Q: What is the starting design, and how does it sit on its target?

A: It is a nanobody against vertebrate LAMTOR5, a protein of the Ragulator complex. All structures and outcomes here come from computation, with no affinity measured.

Q: Here are the chains, each numbered sequentially rather than by an antibody scheme.

Target: MESALEEHLDETMKNPAVVGVLCTDQQGHTLGCRGSLTDDQGGVVSVLAQQAAALCKDPTDTPTVVLESDTGNVLVRRHGTITVAVHKIAS

Starting nanobody: QVQLQESGGGLVQPGGSLRLSCAASGYTFDNSILNWVRQAPGEGREWVSGIYVPLHLRYYADSVKGRFTIARDNVKNTLYLLMDSLKSDDTAVYYCARVELTGGGHIDEIYWGQGTQVTVSS

Structure prediction before any mutation:
Amino acid sequence: MESALEEHLDETMKNPAVVGVLCTDQQGHTLGCRGSLTDDQGGVVSVLAQQAAALCKDPTDTPTVVLESDTGNVLVRRHGTITVAVHKIAS
Amino acid sequence: QVQLQESGGGLVQPGGSLRLSCAASGYTFDNSILNWVRQAPGEGREWVSGIYVPLHLRYYADSVKGRFTIARDNVKNTLYLLMDSLKSDDTAVYYCARVELTGGGHIDEIYWGQGTQVTVSS
């Protein structure tokens, strides 16, 4: 019952369009995950978000990065020191 | 050494379309991200779209998702940006950029093209 992160992951998974969720720290270490996204994907998610921010020269802007896949989109967003990825199924 | 050359920019009316090309020469590494980045007059650079080469994973800034498509021709070693439904806010110099990664996934090198101007104006 301890982690607000675990509660947030569970709440995110209640949306029927969401099939996976993953949170990482600044180094890409997985802080938590559910469903279709697993802890070995934290590195890739973090790299893609970090690289996009590095090319902007303004890392305080928190754009949503959208990754296409065969099974839907993965939306990645930075929130301070945490990166959140949500896998939504194609409708 | 990697050299990048953009082309395909121009003047277009709102709602119009353009295709940008970025030809790469020299050796390229397979652990890389190929990108489009734009810079409007008087503003900082804005990342637009990229391809994570090892997984052929395409991704977009939210502001262009659904209007822009990134693509790669591996045979020609050419990166494309297909831009549809253009708006005045899309006016910028567009650059291709190649980000090379270490085995650990950290940025190793960044190579930039010279840019191509896109102007969306009525």
């Amino acid at each position: 019952m301890e982690s607000a992160l675990e509660e947030h992951l569970d709440e995110t998974m209640k949306n029927p369009a969401v099939v996976g969720v993953l949170c990482t720290d600044q180094q890409g270490h997985t802080l938590g995950c559910r469903g279709s996204l697993t802890d070995d994907q934290g590195g890739v998610v973090s790299v893609l978000a970090q690289q996009a921010a590095a090319l902007c020269k303004d890392p305080t802007d928190t754009p949503t990065v959208v990754l296409e896949s065969d099974t839907g989109n993965v939306l990645v967003r930075r929130h301070g020191t945490i990166t959140v990825a949500v896998h939504k199924i194609a409708s | 050494q990697v050299q990048l050359q953009e082309s395909g920019g121009g003047l277009v009316q709102p709602g119009g379309s353009l295709r940008l090309s970025c030809a790469a020469s020299g050796y390229t590494f397979d652990n890389s991200i190929l990108n489009w980045v734009r810079q409007a007059p008087g503003e900082g650079r804005e990342w637009v779209s990229g391809i994570y080469v090892p997984l052929h994973l395409r991704y977009y800034a939210d502001s262009v998702k659904g209007r822009f498509t990134i693509a790669r021709d591996n045979v020609k070693n050419t990166l494309y940006l297909l831009m549809d439904s253009l708006k005045s806010d899309d006016t910028a110099v567009y650059y291709c950029a190649r980000v090379e990664l270490t085995g650990g996934g950290h940025i190793d090198e960044i190579y930039w093209g010279q840019g191509t101007q896109v102007t969306v104006s009525s």

Which parts meet?

A: Target L55, on a helix, is surrounded by binder N35, V37, W47, V99, I110 and W112, while binder R45 hydrogen-bonds to its backbone. Nearby, target Q51 hydrogen-bonds with binder N35 and Y59. CDR2 covers target L48, V65 and L67. In the framework, Y60 and D62 make backbone hydrogen bonds with target V66 and T64, and K65 forms a salt bridge with target E68.

Q: The first mutant is L57I/H106Q. Binder L57 in CDR2 rests on target L67, while H106 in CDR3 has no lasting contact. What happens?

A: Predicted affinity increases, and this becomes the parent sequence. I57 stays on target L67, Q106 grazes target Q50, and binder R45 gains a backbone hydrogen bond with target K57. Neither swap can be credited alone.

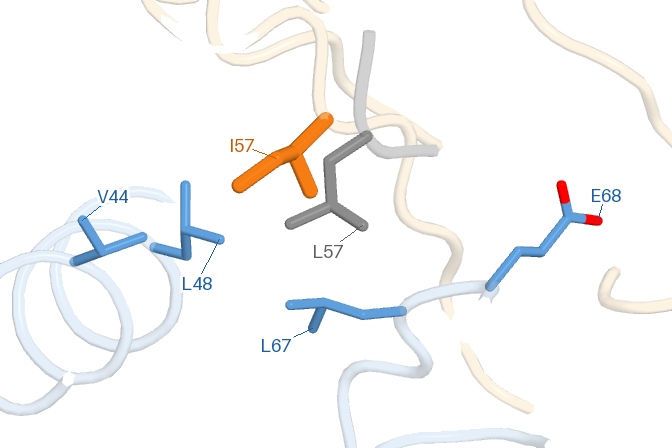
L57I beside target V44, L48, L67 and E68, with the old side chain gray, the new one orange and target residues blue. Only one of the repeated predictions is pictured each time, with dashes for its possible hydrogen bonds; the text follows the consensus of the predictions, so the two can differ.

Q: Binder V99 in CDR3 lies against target Q51 and L55. What does V99L do?

A: The predicted effect is strongly negative, and no reliable binding pose emerges. Leucine is also hydrophobic, but it may be too long for the crowded space around target L55.

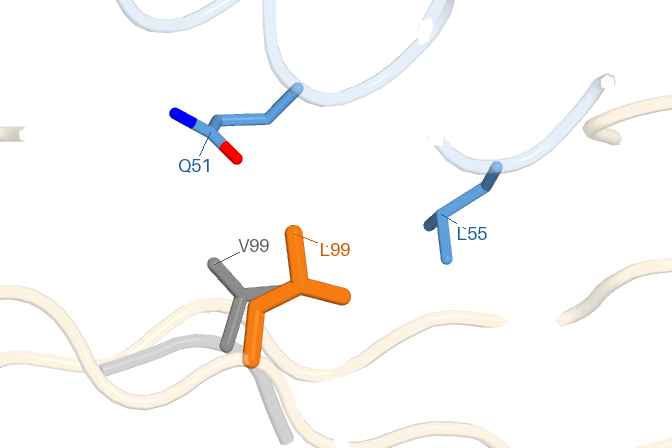
V99L with target Q51 and L55.

Q: How about I107N, at a CDR3 residue that brushes target Q51 and A54?

A: It is disfavored by the calculation. N107 has no stable contact. Among other shifts, binder D108 gains a hydrogen bond to target Q51 while binder N35 and Y59 lose theirs, which may be a poor exchange.

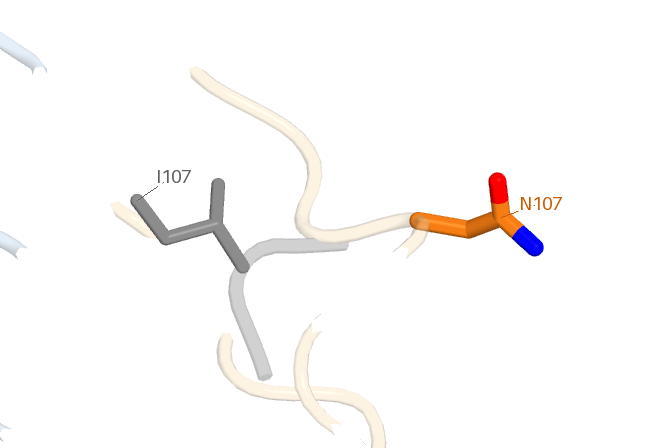
I107N, with the old binder laid onto the new pose.

Q: I57D changes the binder residue resting on target L67. How does it fare?

A: Predicted affinity decreases sharply, with no trustworthy pose. Leucine and isoleucine both fit here, so the likely problem is placing a charge against a nonpolar patch.

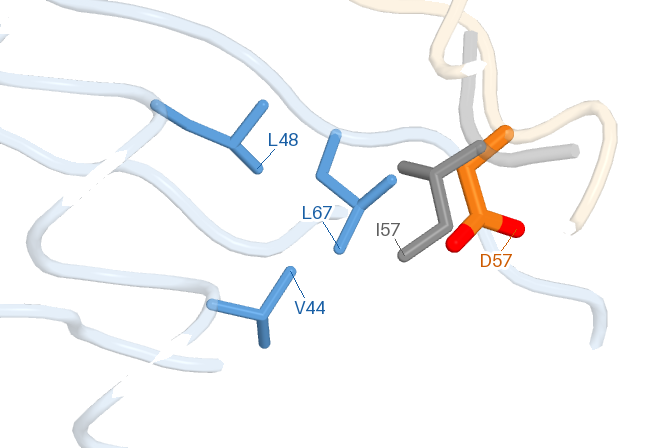
I57D with target V44, L48 and L67.

Q: In CDR3, L101 and G105 each touch target V47 lightly. What about L101D/G105K?

A: The pair is computed to be unfavorable. Neither new residue holds a contact, although binder I107 settles against target Q51. Charged side chains probably suit the valine poorly, but the two effects cannot be separated.

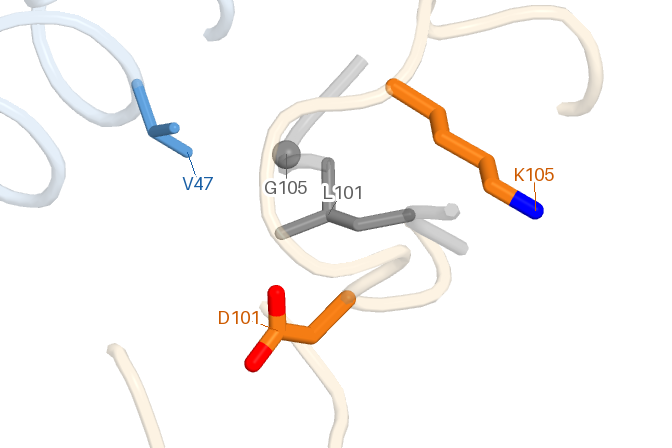
L101D/G105K with target V47.

Q: And V99I, at the binder valine against target Q51 and L55?

A: The predicted effect is negative, though milder than with leucine. I99 keeps both contacts, but binder N35 and Y59 lose their hydrogen bonds to target Q51. Both larger residues fall short of valine, suggesting that room is limited.

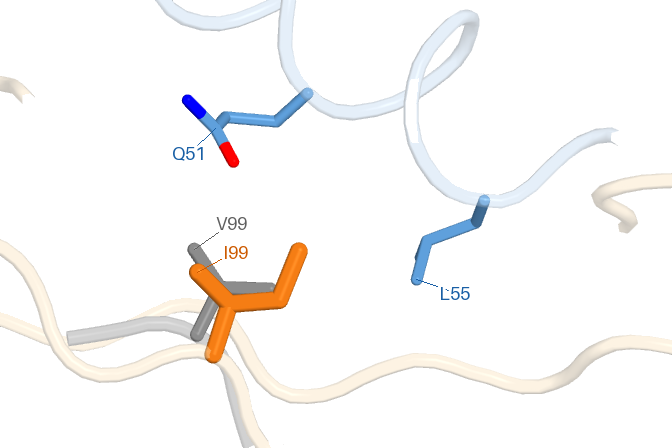
V99I with target Q51 and L55.

Q: Binder I33 in CDR1 leans on target Q51. What follows from I33P?

A: Predicted affinity decreases. P33 still meets target Q51, and the binder's own L55 gains contact with target V44, so the contacts do not explain the loss. Proline may strain the local backbone.

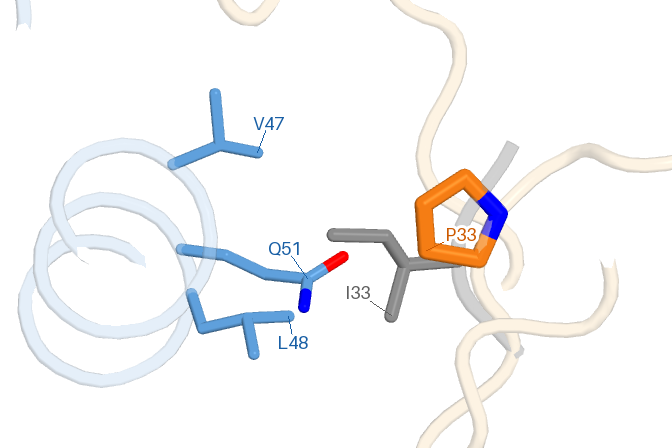
I33P with target V47, L48 and Q51.

Q: Binder N35 hydrogen-bonds to target Q51 and touches target L55. What does N35S do?

A: It is heavily disfavored by the calculation, which cannot place the binder with confidence. Serine is polar too, but probably too short to do both jobs.

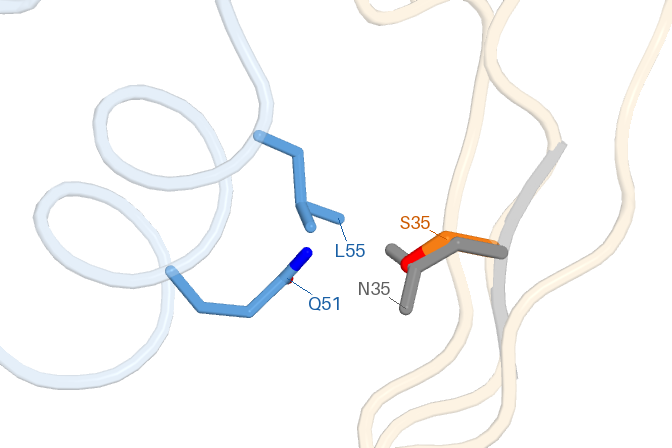
N35S laid onto the earlier design's pose, with target Q51 and L55.

Q: Binder Y59 in CDR2 covers target L48, V65 and L67 and hydrogen-bonds to Q51. What about Y59I?

A: The predicted effect is positive, and the swap joins the parent sequence. I59 keeps the hydrophobic contacts without the hydrogen bond. Binder R45, W47 and I107 gain contacts with target K57, P63 and Q51 respectively, while binder W47 leaves target L55 and binder V99 leaves Q51. A compact aliphatic side chain may fit this nonpolar patch better and let the interface resettle.

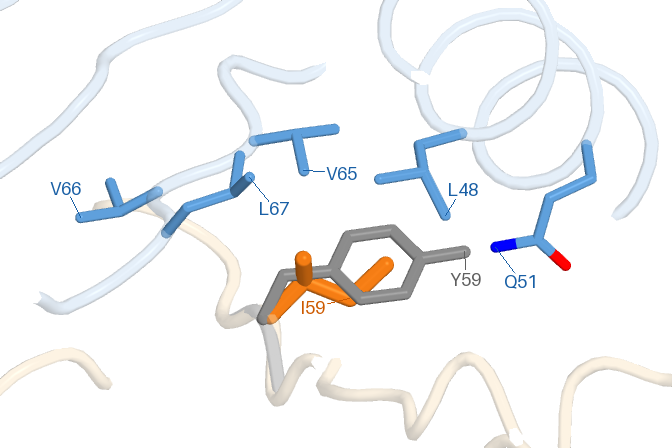
Y59I with target L48, Q51, V65, V66 and L67.

Q: The binder's L55, in CDR2, only skims target V44. How does L55Y fare?

A: It is favored by the calculation and is carried forward. Y55 sits more fully against target V44, and binder Y52 gains contact with target V47. The larger ring probably covers more of this helix.

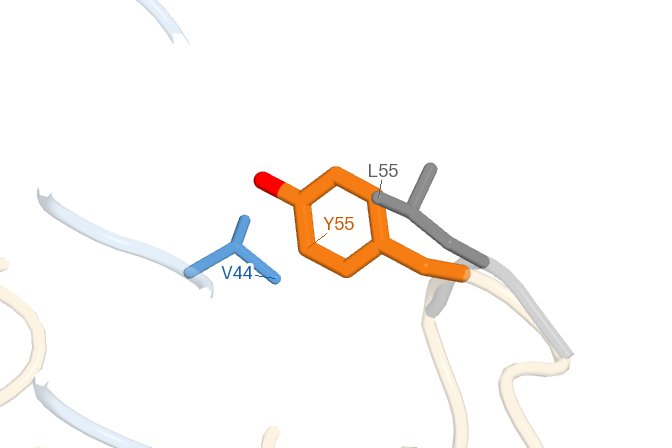
Binder L55Y with target V44.

Q: Binder R58 in CDR2 makes glancing contact with target V66, L67 and E68. What does R58K change?

A: Predicted affinity is essentially unchanged, so the parent sequence keeps arginine. Lysine makes the same light contacts, as might be expected of another long, positive side chain.

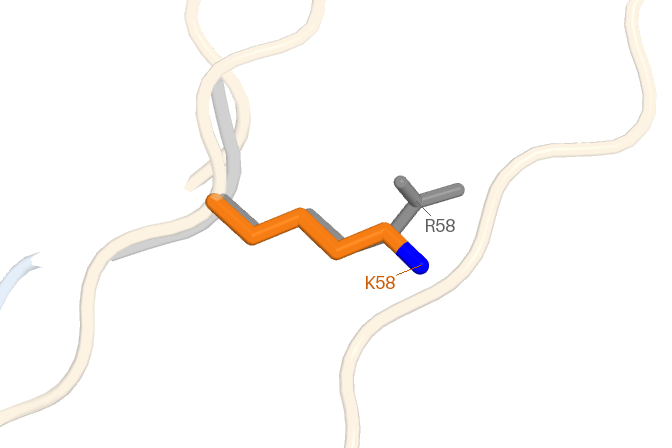
R58K on the binder.

Q: And R58T, at that same position beside the target strand?

A: It is computed to be highly unfavorable, with no dependable pose. Arginine's slight contacts do not explain so large a loss. Since lysine is tolerated, length or positive charge near target E68 may matter.

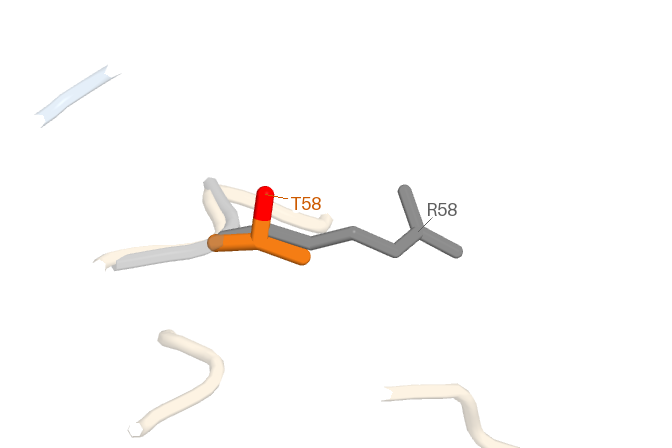
R58T laid onto the earlier design's pose.

Q: Binder N35 meets target Q51 and L55, and binder Y52 spans target V44, V47 and L48. What happens with N35V/Y52V?

A: Predicted affinity decreases greatly, and the binder's placement becomes uncertain. The mutant removes both a hydrogen-bonding amide and a broad aromatic ring. Either loss could be responsible, although N35S already suggests that position 35 is sensitive.

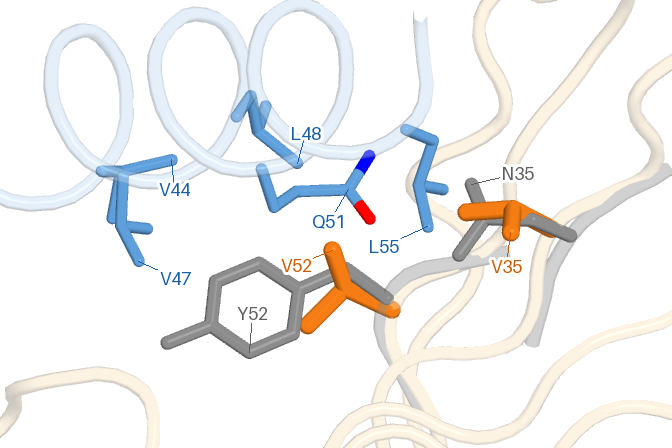
N35V/Y52V laid onto the earlier design's pose, with target V44, V47, L48, Q51 and L55.

Q: Binder I110 in CDR3 presses against target L55. What about I110T?

A: The predicted effect is strongly negative. T110 hardly reaches that leucine, and binder Y52 loses target V47. A smaller, more polar residue probably leaves a gap in the hydrophobic wall around target L55.

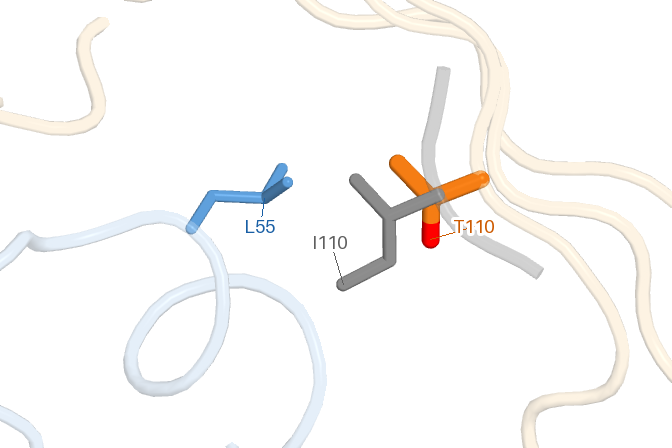
I110T with target L55.

Q: Binder L101 now rests on target V47, which binder G105 grazes. How does L101V/G105P do?

A: It is strongly disfavored by the calculation. Both new residues lie against target V47, while binder Y52 loses it. Proline may reshape CDR3, or valine may fill the space less well, but neither swap is isolated here.

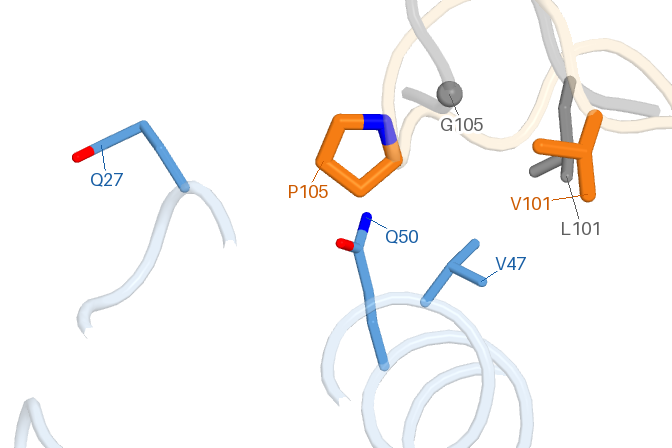
L101V/G105P with target Q27, V47 and Q50.

Q: What of G105N alone, at the binder glycine grazing target V47?

A: The predicted effect is neutral, and the parent sequence keeps glycine. N105 touches target V47 just as lightly, so glycine does not appear essential here.

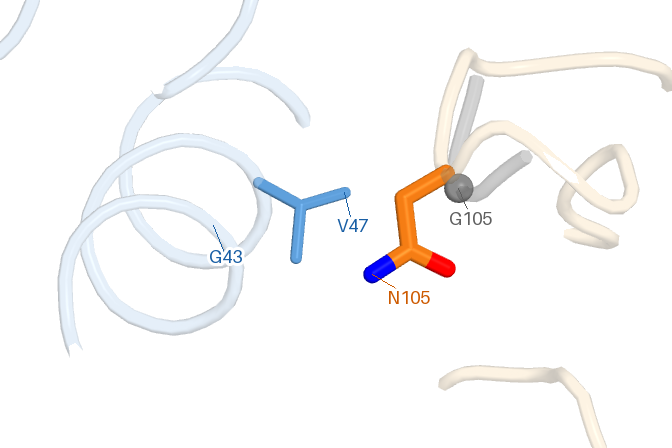
G105N with target G43 and V47.

Q: Binder Y52 covers target V44, V47 and L48, and binder Y55 also meets V44. What does Y52F/Y55F do?

A: Predicted affinity decreases. F52 keeps target V44 and L48 but loses V47, and F55 only brushes V44. One or both hydroxyls may help position the rings, although neither shows a hydrogen bond to the target.

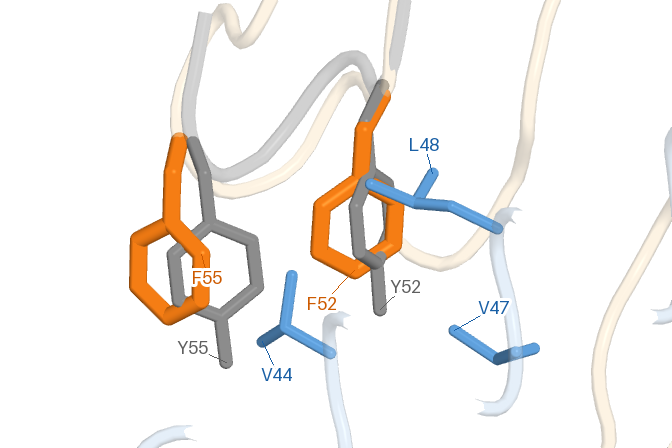
Y52F/Y55F with target V44, V47 and L48.

Q: And I33D, at the binder isoleucine leaning on target Q51?

A: It is computed to be very unfavorable. D33 still contacts Q51, but binder L101 loses target V47 and binder I107 loses target Q51. With proline also disfavored, isoleucine's hydrophobic bulk may help support the neighboring loops.

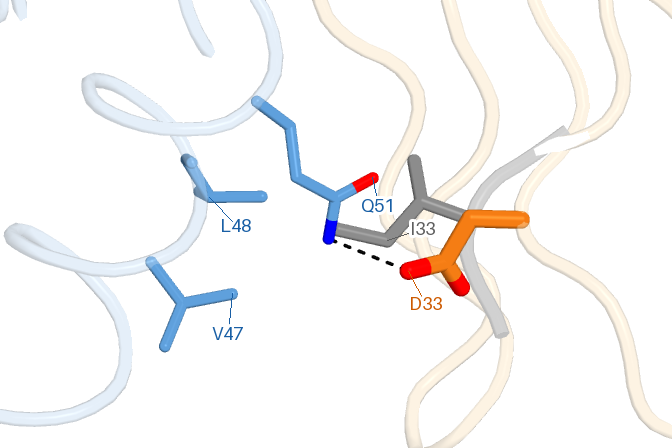
I33D with target V47, L48 and Q51.

Q: Which design comes out best overall?

A: The one carrying L55Y/L57I/Y59I/H106Q. The calculation favors it over the start by a wide margin, though confidence in its predicted interface is only moderate.

Its sequence is: QVQLQESGGGLVQPGGSLRLSCAASGYTFDNSILNWVRQAPGEGREWVSGIYVPYHIRIYADSVKGRFTIARDNVKNTLYLLMDSLKSDDTAVYYCARVELTGGGQIDEIYWGQGTQVTVSS

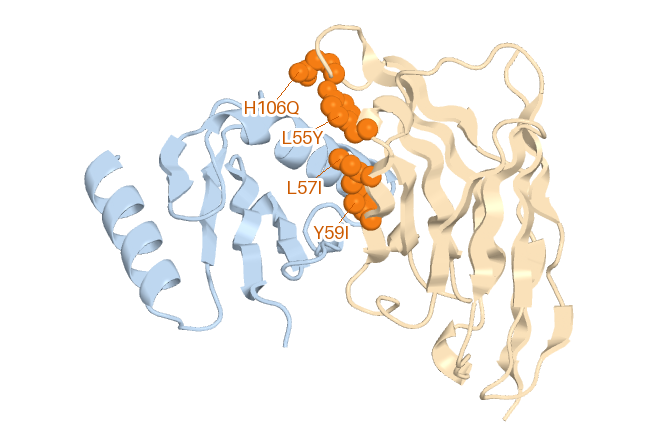
The final complex, with the target pale blue, the binder pale orange and side chains that differ from the start as orange spheres.

Q: What does this target want from a binder?

A: The predictions favor a snug, largely hydrophobic enclosure for target L55, built from binder V37, A97, V99, I110 and W112, with N35 also hydrogen-bonding to target Q51. Nonpolar binder I33 and I107 flank that glutamine, and L101 covers target V47.

In CDR2, they favor isoleucines at 57 and 59 over the patch of target L48, V65 and L67, tyrosines at 52 and 55 along the helix near target V44, and a long, positive residue at 58. Framework R45, Y60, D62 and K65 retain their hydrogen bonds and salt bridge, though no mutant tests them.

They disfavor aspartate at binder 33 or 57, proline at 33, larger residues at 99, serine at 35, threonine at 58, and polar replacements for the isoleucines at 107 and 110.